A phenylalanine on a helix of the target, a YbaK/aminoacyl-tRNA synthetase-associated domain-containing protein, offered its ring to side chains from two helices of an 80-residue minibinder. All structures and outcomes described here were computed, and none was tested experimentally.

Target sequence: MTMNLKKFLEENKIWHRFITKSRESGHTLESAELAGLDANRLAKSLVLLDEEKNAYLVIIPGPCKMNFEKARKGFGVKKLHLAPFEETKNYSGYEPGETPPIHHLVPMRTGLDKRFLQYETMYGGGGDKSLVVELKVADVVRLNKAIVSDFCSDS

Starting binder: MKALIDDTNDFMEELEALGYDGAPDRTEAEIERTIARLERAVARADPGDDPEDVEEAREMLRSLKGFLAEVRRRRRARRQ

Predicted structure:
């Protein structure tokens, strides 16, 4: 199955802006540099699994580290771990480092880190190593039916 | 065991951000060292270790080995 983020955004009339990196990168922090963006507004979208292989998505700022205990509490589950790298595309539809904050192959219970609420828009993977997408934070919450909470380590 | 799992989670989050094509040569060595640490920890596990942590460590091992294999596969393909 091939995902087409641009087509989805256009067909559903979702406000967006694609930003081309100076070169290809899967790195969230490097992507911010290559696109000339504030890394705090650039999202990492991470696929997590529980013990029954139910999938969850957590969207956090590039500079922060995910706090797995906060994620478990936010979703009301006992255990969560990063999806195995070879399985990530089966849930998101994208390879590691390319996952956009919306429009995924499999519906997933989604959490958005509260730090994004200070902004009107945020950035994320554009579905391609050469692209970043800018989206309204409100649309990311709405389209994912996301819970908004603290998902980041305090360091 | 728990500290190793926490450190490994942080490293795997970094690998996720790097992707298969963004892993430089030094990252391969870091993956190998992390695998060795996890293998040693699993081999030394005792009844005092939480069985769920031991199983999580085994799952991390499988995932890291798969990531390393894919990085190496892509590197070989680029040389051809």
């Amino acid at each position: 199955m091939t995902m087409n983020l641009k087509k989805f955004l256009e067909e559903n009339k979702i406000w967006h802006r694609f930003i081309t990196k100076s070169r290809e990168s899967g790195h969230t922090l490097e992507s911010a540099e290559l696109a000339g963006l504030d890394a705090n507004r650039l999202a990492k979208s991470l696929v997590l699994l529980d013990e029954e292989k139910n999938a969850y998505l957590v969207i956090i700022p590039g500079p922060c580290k995910m706090n797995f205990e906060k994620a478990r509490k936010g979703f009301g589950v006992k255990k969560l771990h990063l999806a195995p790298f070879e399985e990530t595309k089966n849930y998101s539809g994208y390879e590691p480092g390319e996952t956009p904050p919306i429009h995924h192959l499999v519906p997933m219970r989604t959490g958005l880190d509260k730090r994004f609420l200070q902004y009107e828009t945020m950035y994320g993977g554009g579905g391609d190593k050469s692209l970043v997408v800018e989206l309204k934070v409100a649309d990311v919450v709405r389209l994912n039916k996301a819970i908004v909470s603290d998902f980041c380590s305090d360091s | 065991m728990k500290a190793l799992i926490d450190d490994t989670n942080d490293f795997m989050e970094e690998l996720e951000a790097l992707g298969y094509d963004g892993a430089p040569d030094r990252t391969e060595a870091e993956i190998e060292r992390t695998i060795a640490r996890l293998e040693r920890a699993v081999a030394r596990a005792d009844p005092g270790d939480d069985p769920e942590d031991v199983e999580e460590a085994r799952e991390m091992l499988r995932s890291l080995k798969g990531f390393l294999a894919e990085v190496r596969r892509r590197r070989r393909a680029r040389r051809q």

That phenylalanine, F85, lay against binder M12 and L15 on helix 1 and F67 on helix 3. Nearby, acidic binder residues paired with target K44, K65, K79 and K129.

The first variant, E14D/L18M, changed a glutamate with no stable partner and a leucine resting on target H27, both in helix 1. Predicted affinity increased, and this became the baseline. M18 stayed against H27, while D14 took over the salt bridge to target K65 from binder D10. The shorter acid may have been better placed for that lysine.

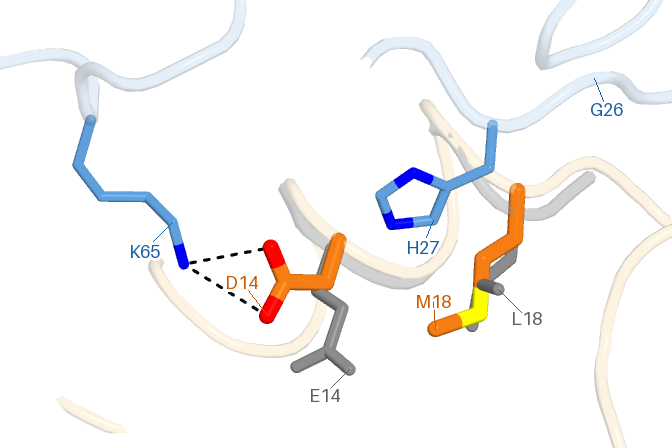
E14D and L18M near target H27 and K65, with old side chains in gray, new ones in orange and target residues in blue. Dashes in these pictures mark polar contacts in a single prediction; a bond that most other predictions lack is treated as absent in the text.

L15E/S63A/F67I altered two residues touching target F85, along with the helix 3 serine that lay on target P84 and hydrogen-bonded to the F85 backbone. The predicted loss was large, and no reliable binding mode emerged. Placing a charge beside the ring, removing a hydroxyl and shrinking an aromatic neighbor could each have contributed.

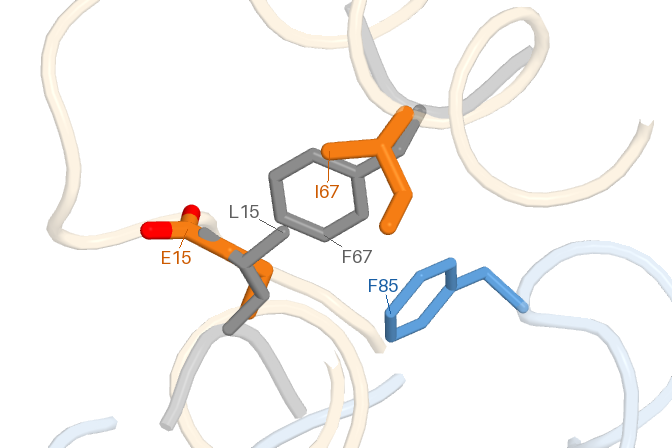
L15E and F67I around target F85, with the variant superimposed on the earlier design's pose.

A17Y/M18Y/G19S covered the end of helix 1, where A17 touched target K44 and made a backbone hydrogen bond to H27, M18 rested on H27, and G19 grazed P96 and G97. It underperformed badly in silico. Y17 added contacts with target S45 and L46, Y18 kept H27, and S19 reached K129. However, binder E16 lost its backbone bond to G97 and Y20 left P96, suggesting that the added bulk disturbed the fit against this target loop.

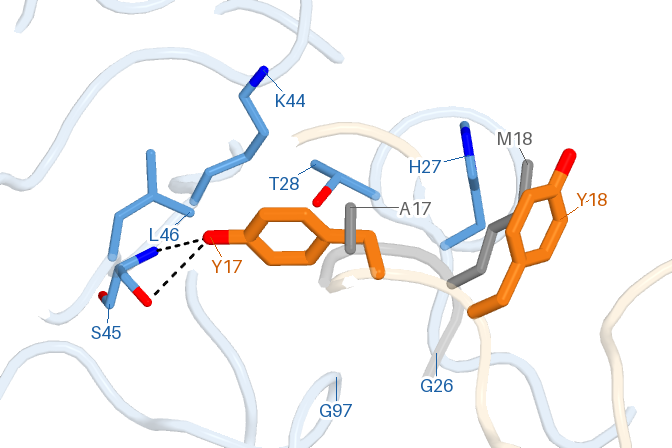
A17Y and M18Y among target H27, K44, S45 and L46.

E16D/A17I replaced that same alanine and the glutamate that lay against target L46 and P96 and bonded to G97 through its backbone. The modelled interface deteriorated. D16 kept L46 and G97 but exchanged P96 for F85, and I17 kept K44 without the H27 bond. The shorter acid perhaps covered the proline less well.

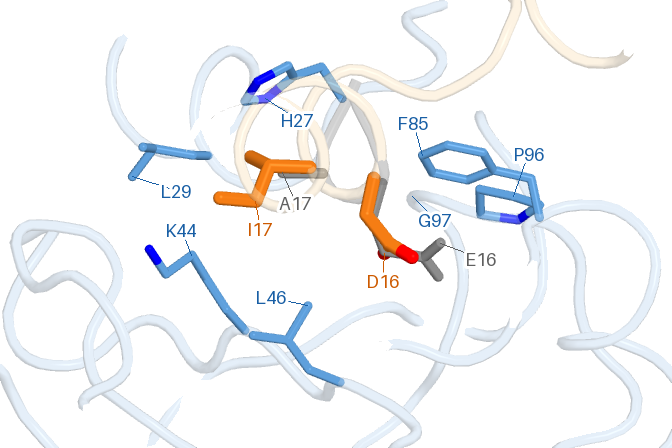
E16D and A17I beside target K44, L46, F85 and P96.

In E13R/F67Y, the aromatic neighbor of target F85 changed together with a helix 1 glutamate that paired with target K44, touched L46 and K65, and hydrogen-bonded to the M66 backbone. Predicted affinity decreased sharply, and the binder could not be placed with confidence. An arginine between two lysines would plausibly be repelled, though the new tyrosine hydroxyl may also have mattered.

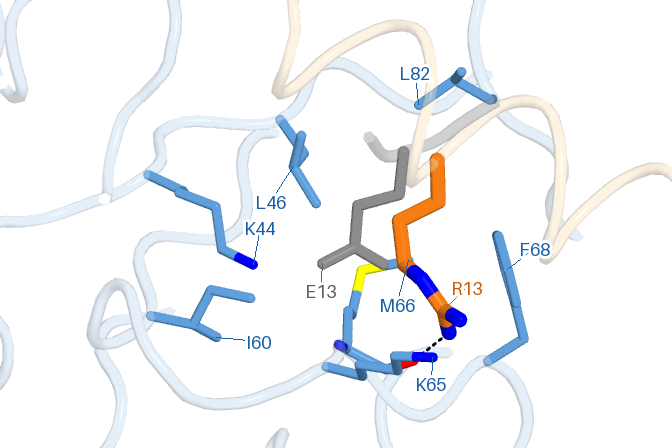
E13R near target K44, L46, K65 and M66.

E13Q/S63D substituted the same K44-paired glutamate and the serine bonded to the target F85 backbone. It outperformed the baseline in silico and replaced it. Q13 gave up the salt bridge but kept the M66 bond and added target L82, while D63 kept its backbone bond and packed against F85 as well as P84. Binder A17 lost its bond to H27. A neutral amide may suit the partly greasy surroundings of position 13, and a carboxylate is a good acceptor for a backbone NH, but their contributions were not separated.

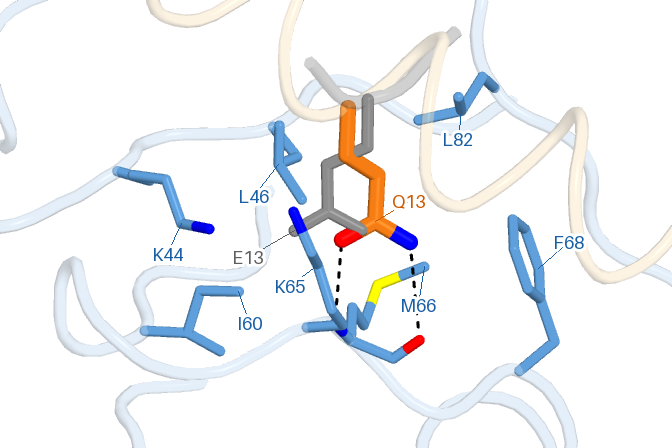
E13Q among target K44, L46, M66 and L82.

D14F/E16D/F67Y changed the binder's partners for target K65, for L46 and P96, and for F85. A large predicted loss followed, without a dependable pose. Phenylalanine cannot form the K65 salt bridge, and the other two substitutions had each appeared in an earlier losing variant, so the cause remained ambiguous.

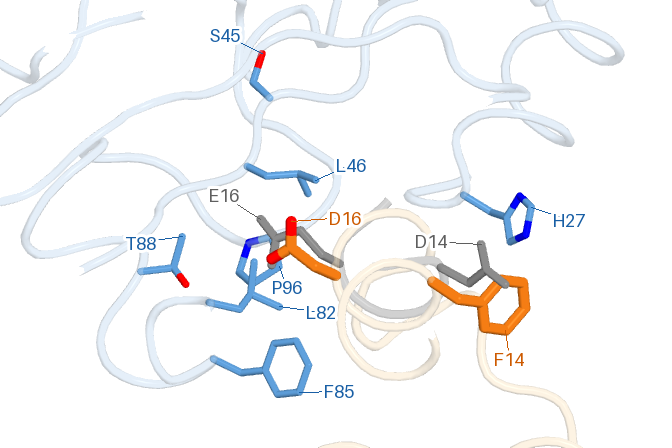
D14F and E16D with target H27, L46, F85 and P96.

E16Y/D63I exchanged the acids lying on target L46 and P96 and on P84 and F85. Predicted affinity decreased. Y16 reached target V47, F85 and T88 and bonded to the V47 backbone, but left P96. I63 preserved the packing, yet its side chain could not hydrogen-bond to F85, a likely cost.

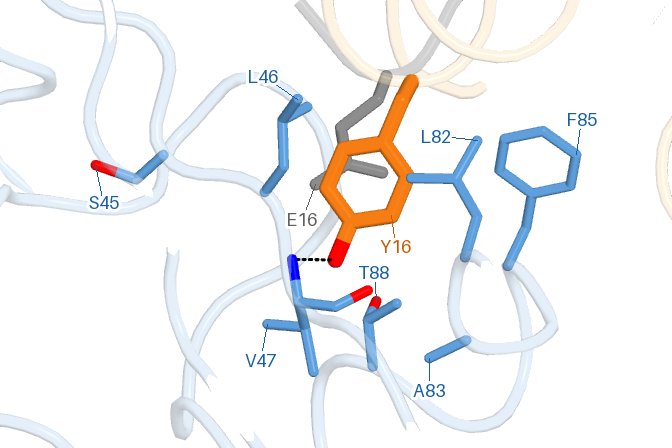
E16Y beside target L46, V47, F85 and T88.

A17T/D63Y/R74G involved the alanine on target K44, the aspartate bonded to F85, and a helix 3 arginine paired with target E95. The modelled interface deteriorated severely. T17 bonded to target H27 and T28, Y63 packed without the F85 hydrogen bond, and G74 had no lasting partner. The binder shifted, taking M12 and L15 off F85, perhaps because helix 3 had lost polar anchors.

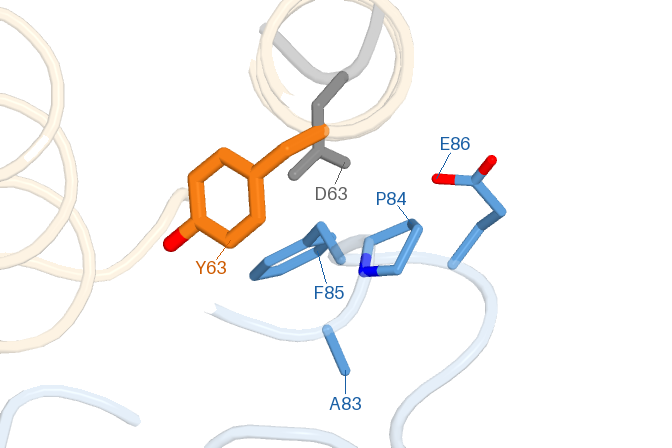
D63Y next to target P84, F85 and E86.

M12I/L15F reshaped the helix 1 residues that cradled target F85. The variant fell far short of the baseline in silico. Both new side chains still touched F85, and I12 also reached target L82, so the contacts offered no clear explanation. Branched or bulky replacements may simply have fitted the ring less comfortably.

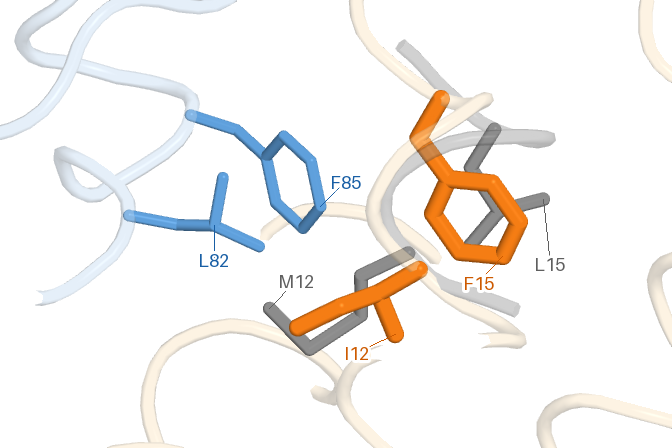
M12I and L15F against target L82 and F85.

M18L/A23V/E52D changed a methionine that by now only brushed target G97, a loop alanine without a regular target partner, and a helix 3 glutamate paired with target K79. The result was a predicted gain, and all three substitutions were carried forward. D52 kept the salt bridge, while L18 and V23 made no persistent target contact. The contacts did not account for the gain, which might reflect a less mobile ion pair or a steadier binder fold.

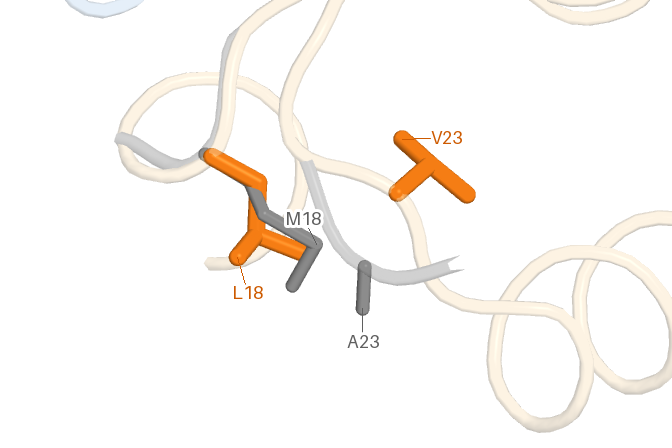
M18L and A23V, with no target residue close enough to be drawn.

D63L/F67L put leucines in place of the aspartate bonded to target F85 and the phenylalanine packed against it. Predicted affinity dropped steeply. L67 still touched F85, but L63 retained only P84. Aliphatic packing apparently could not replace the hydrogen bond and the aromatic contact together.

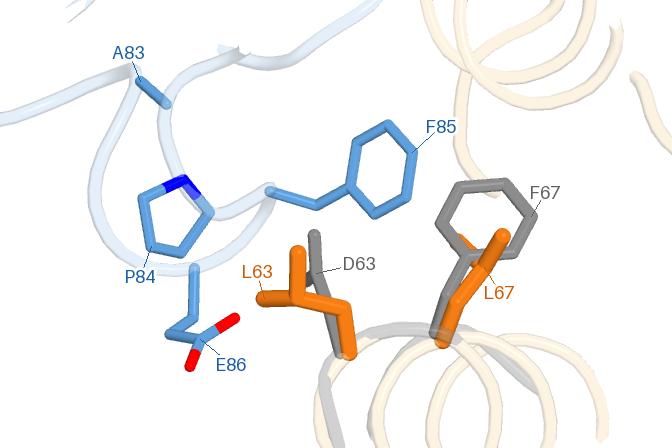
D63L and F67L beside target P84 and F85.

N9T/R74E altered the helix 1 asparagine on target F68 and the arginine paired with target E95. It underperformed in silico. T9 stayed on F68, and E74 paired with target K129, which lost its salt bridge to binder D21. The charge reversal may have set two acids competing for one lysine while leaving E95 without its partner.

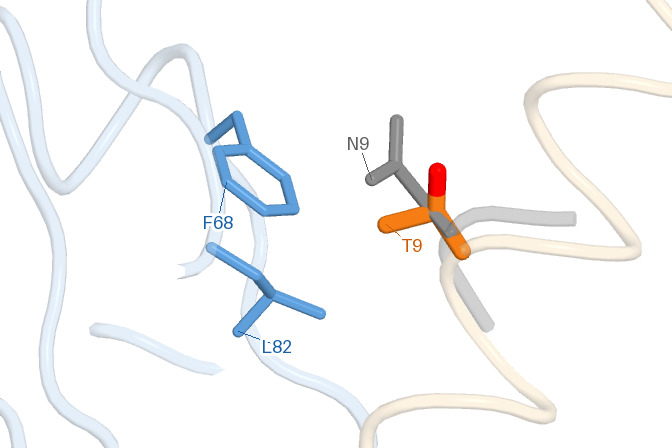
N9T near target F68 and L82.

Q13E/D14E/D63S restored the starting residues at positions that held target M66 and L82, K65, and P84 and F85, respectively. The predicted loss was large. E13 regained K44 but left L82, E14 had no stable partner, and S63 kept its hydrogen bond without packing on F85. This supported the earlier substitutions as a group, without ranking them.

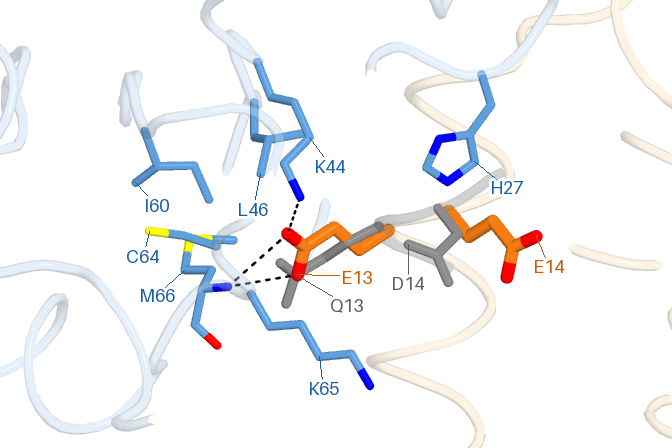
Q13E and D14E near target K44, L46, K65 and M66.

G19D/D21E changed the binder loop, where the glycine skimmed target P96 and G97 and the aspartate paired with K129. The modelled interface deteriorated markedly. D19 only grazed target G26, E21 found no lasting partner, and binder E16 lost both P96 and G97. The loop probably depended on glycine's backbone freedom, aspartate's shorter reach, or both.

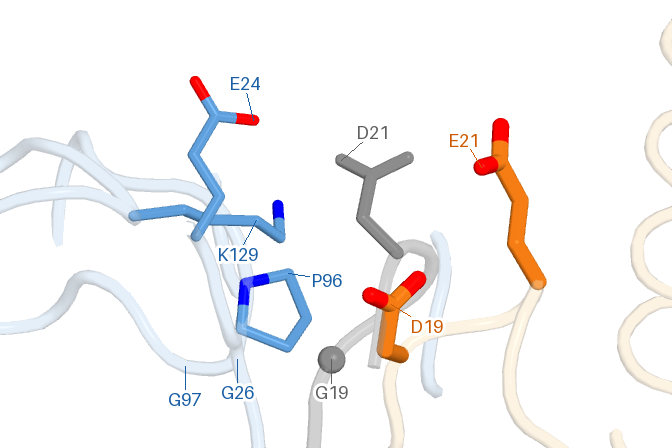
G19D and D21E with target G26, P96, G97 and K129.

Y20V/F67T replaced the aromatic residues on target P96 and F85 with small branched ones. Predicted affinity decreased greatly. V20 moved to F85, and T67 stayed there while adding a hydrogen bond to target E86. The binder repositioned, with M12 leaving F85 and E16 leaving P96, which suggested that the rings had helped seat it.

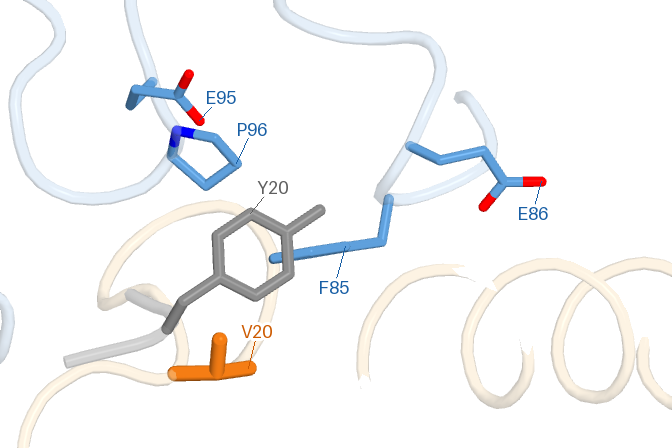
Y20V near target F85, E95 and P96.

The best design overall was the baseline established by M18L/A23V/E52D, which differed from the start by E13Q/E14D/A23V/E52D/S63D. It far outperformed the starting binder in silico, and its interface was modelled with confidence.

Final binder: MKALIDDTNDFMQDLEALGYDGVPDRTEAEIERTIARLERAVARADPGDDPDDVEEAREMLRDLKGFLAEVRRRRRARRQ

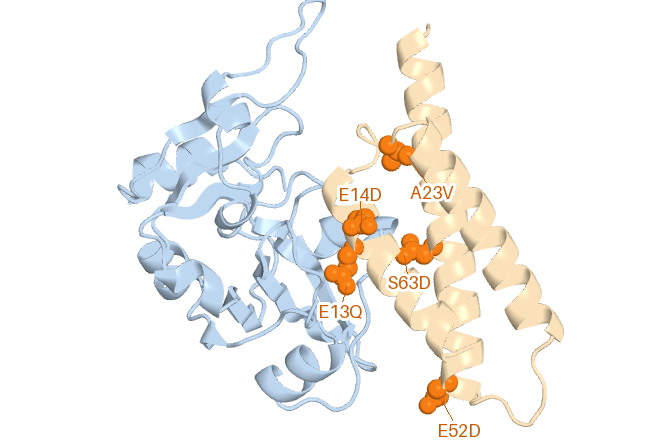
The final complex, with the target in pale blue, the binder in pale orange and the side chains that differ from the start as orange spheres.

The predictions favored enclosing target F85 with binder M12, L15 and F67, with a small hydrogen-bond acceptor at position 63, preferably aspartate, engaging its backbone. On helix 1, they favored glutamine at 13 against target M66 and L82, glutamate at 16 across L46 and P96, and alanine at 17, followed by a loop with G19 and with Y20 on P96. Around this core, binder aspartates at 14, 21 and 52 suited target K65, K129 and K79, and R74 suited E95. Since substitutions always came in groups, these preferences remain inferences. The computed results argued against replacing F67, putting bulky or hydrophobic residues at 63, enlarging the end of helix 1, or reversing the charges at 13 and 74.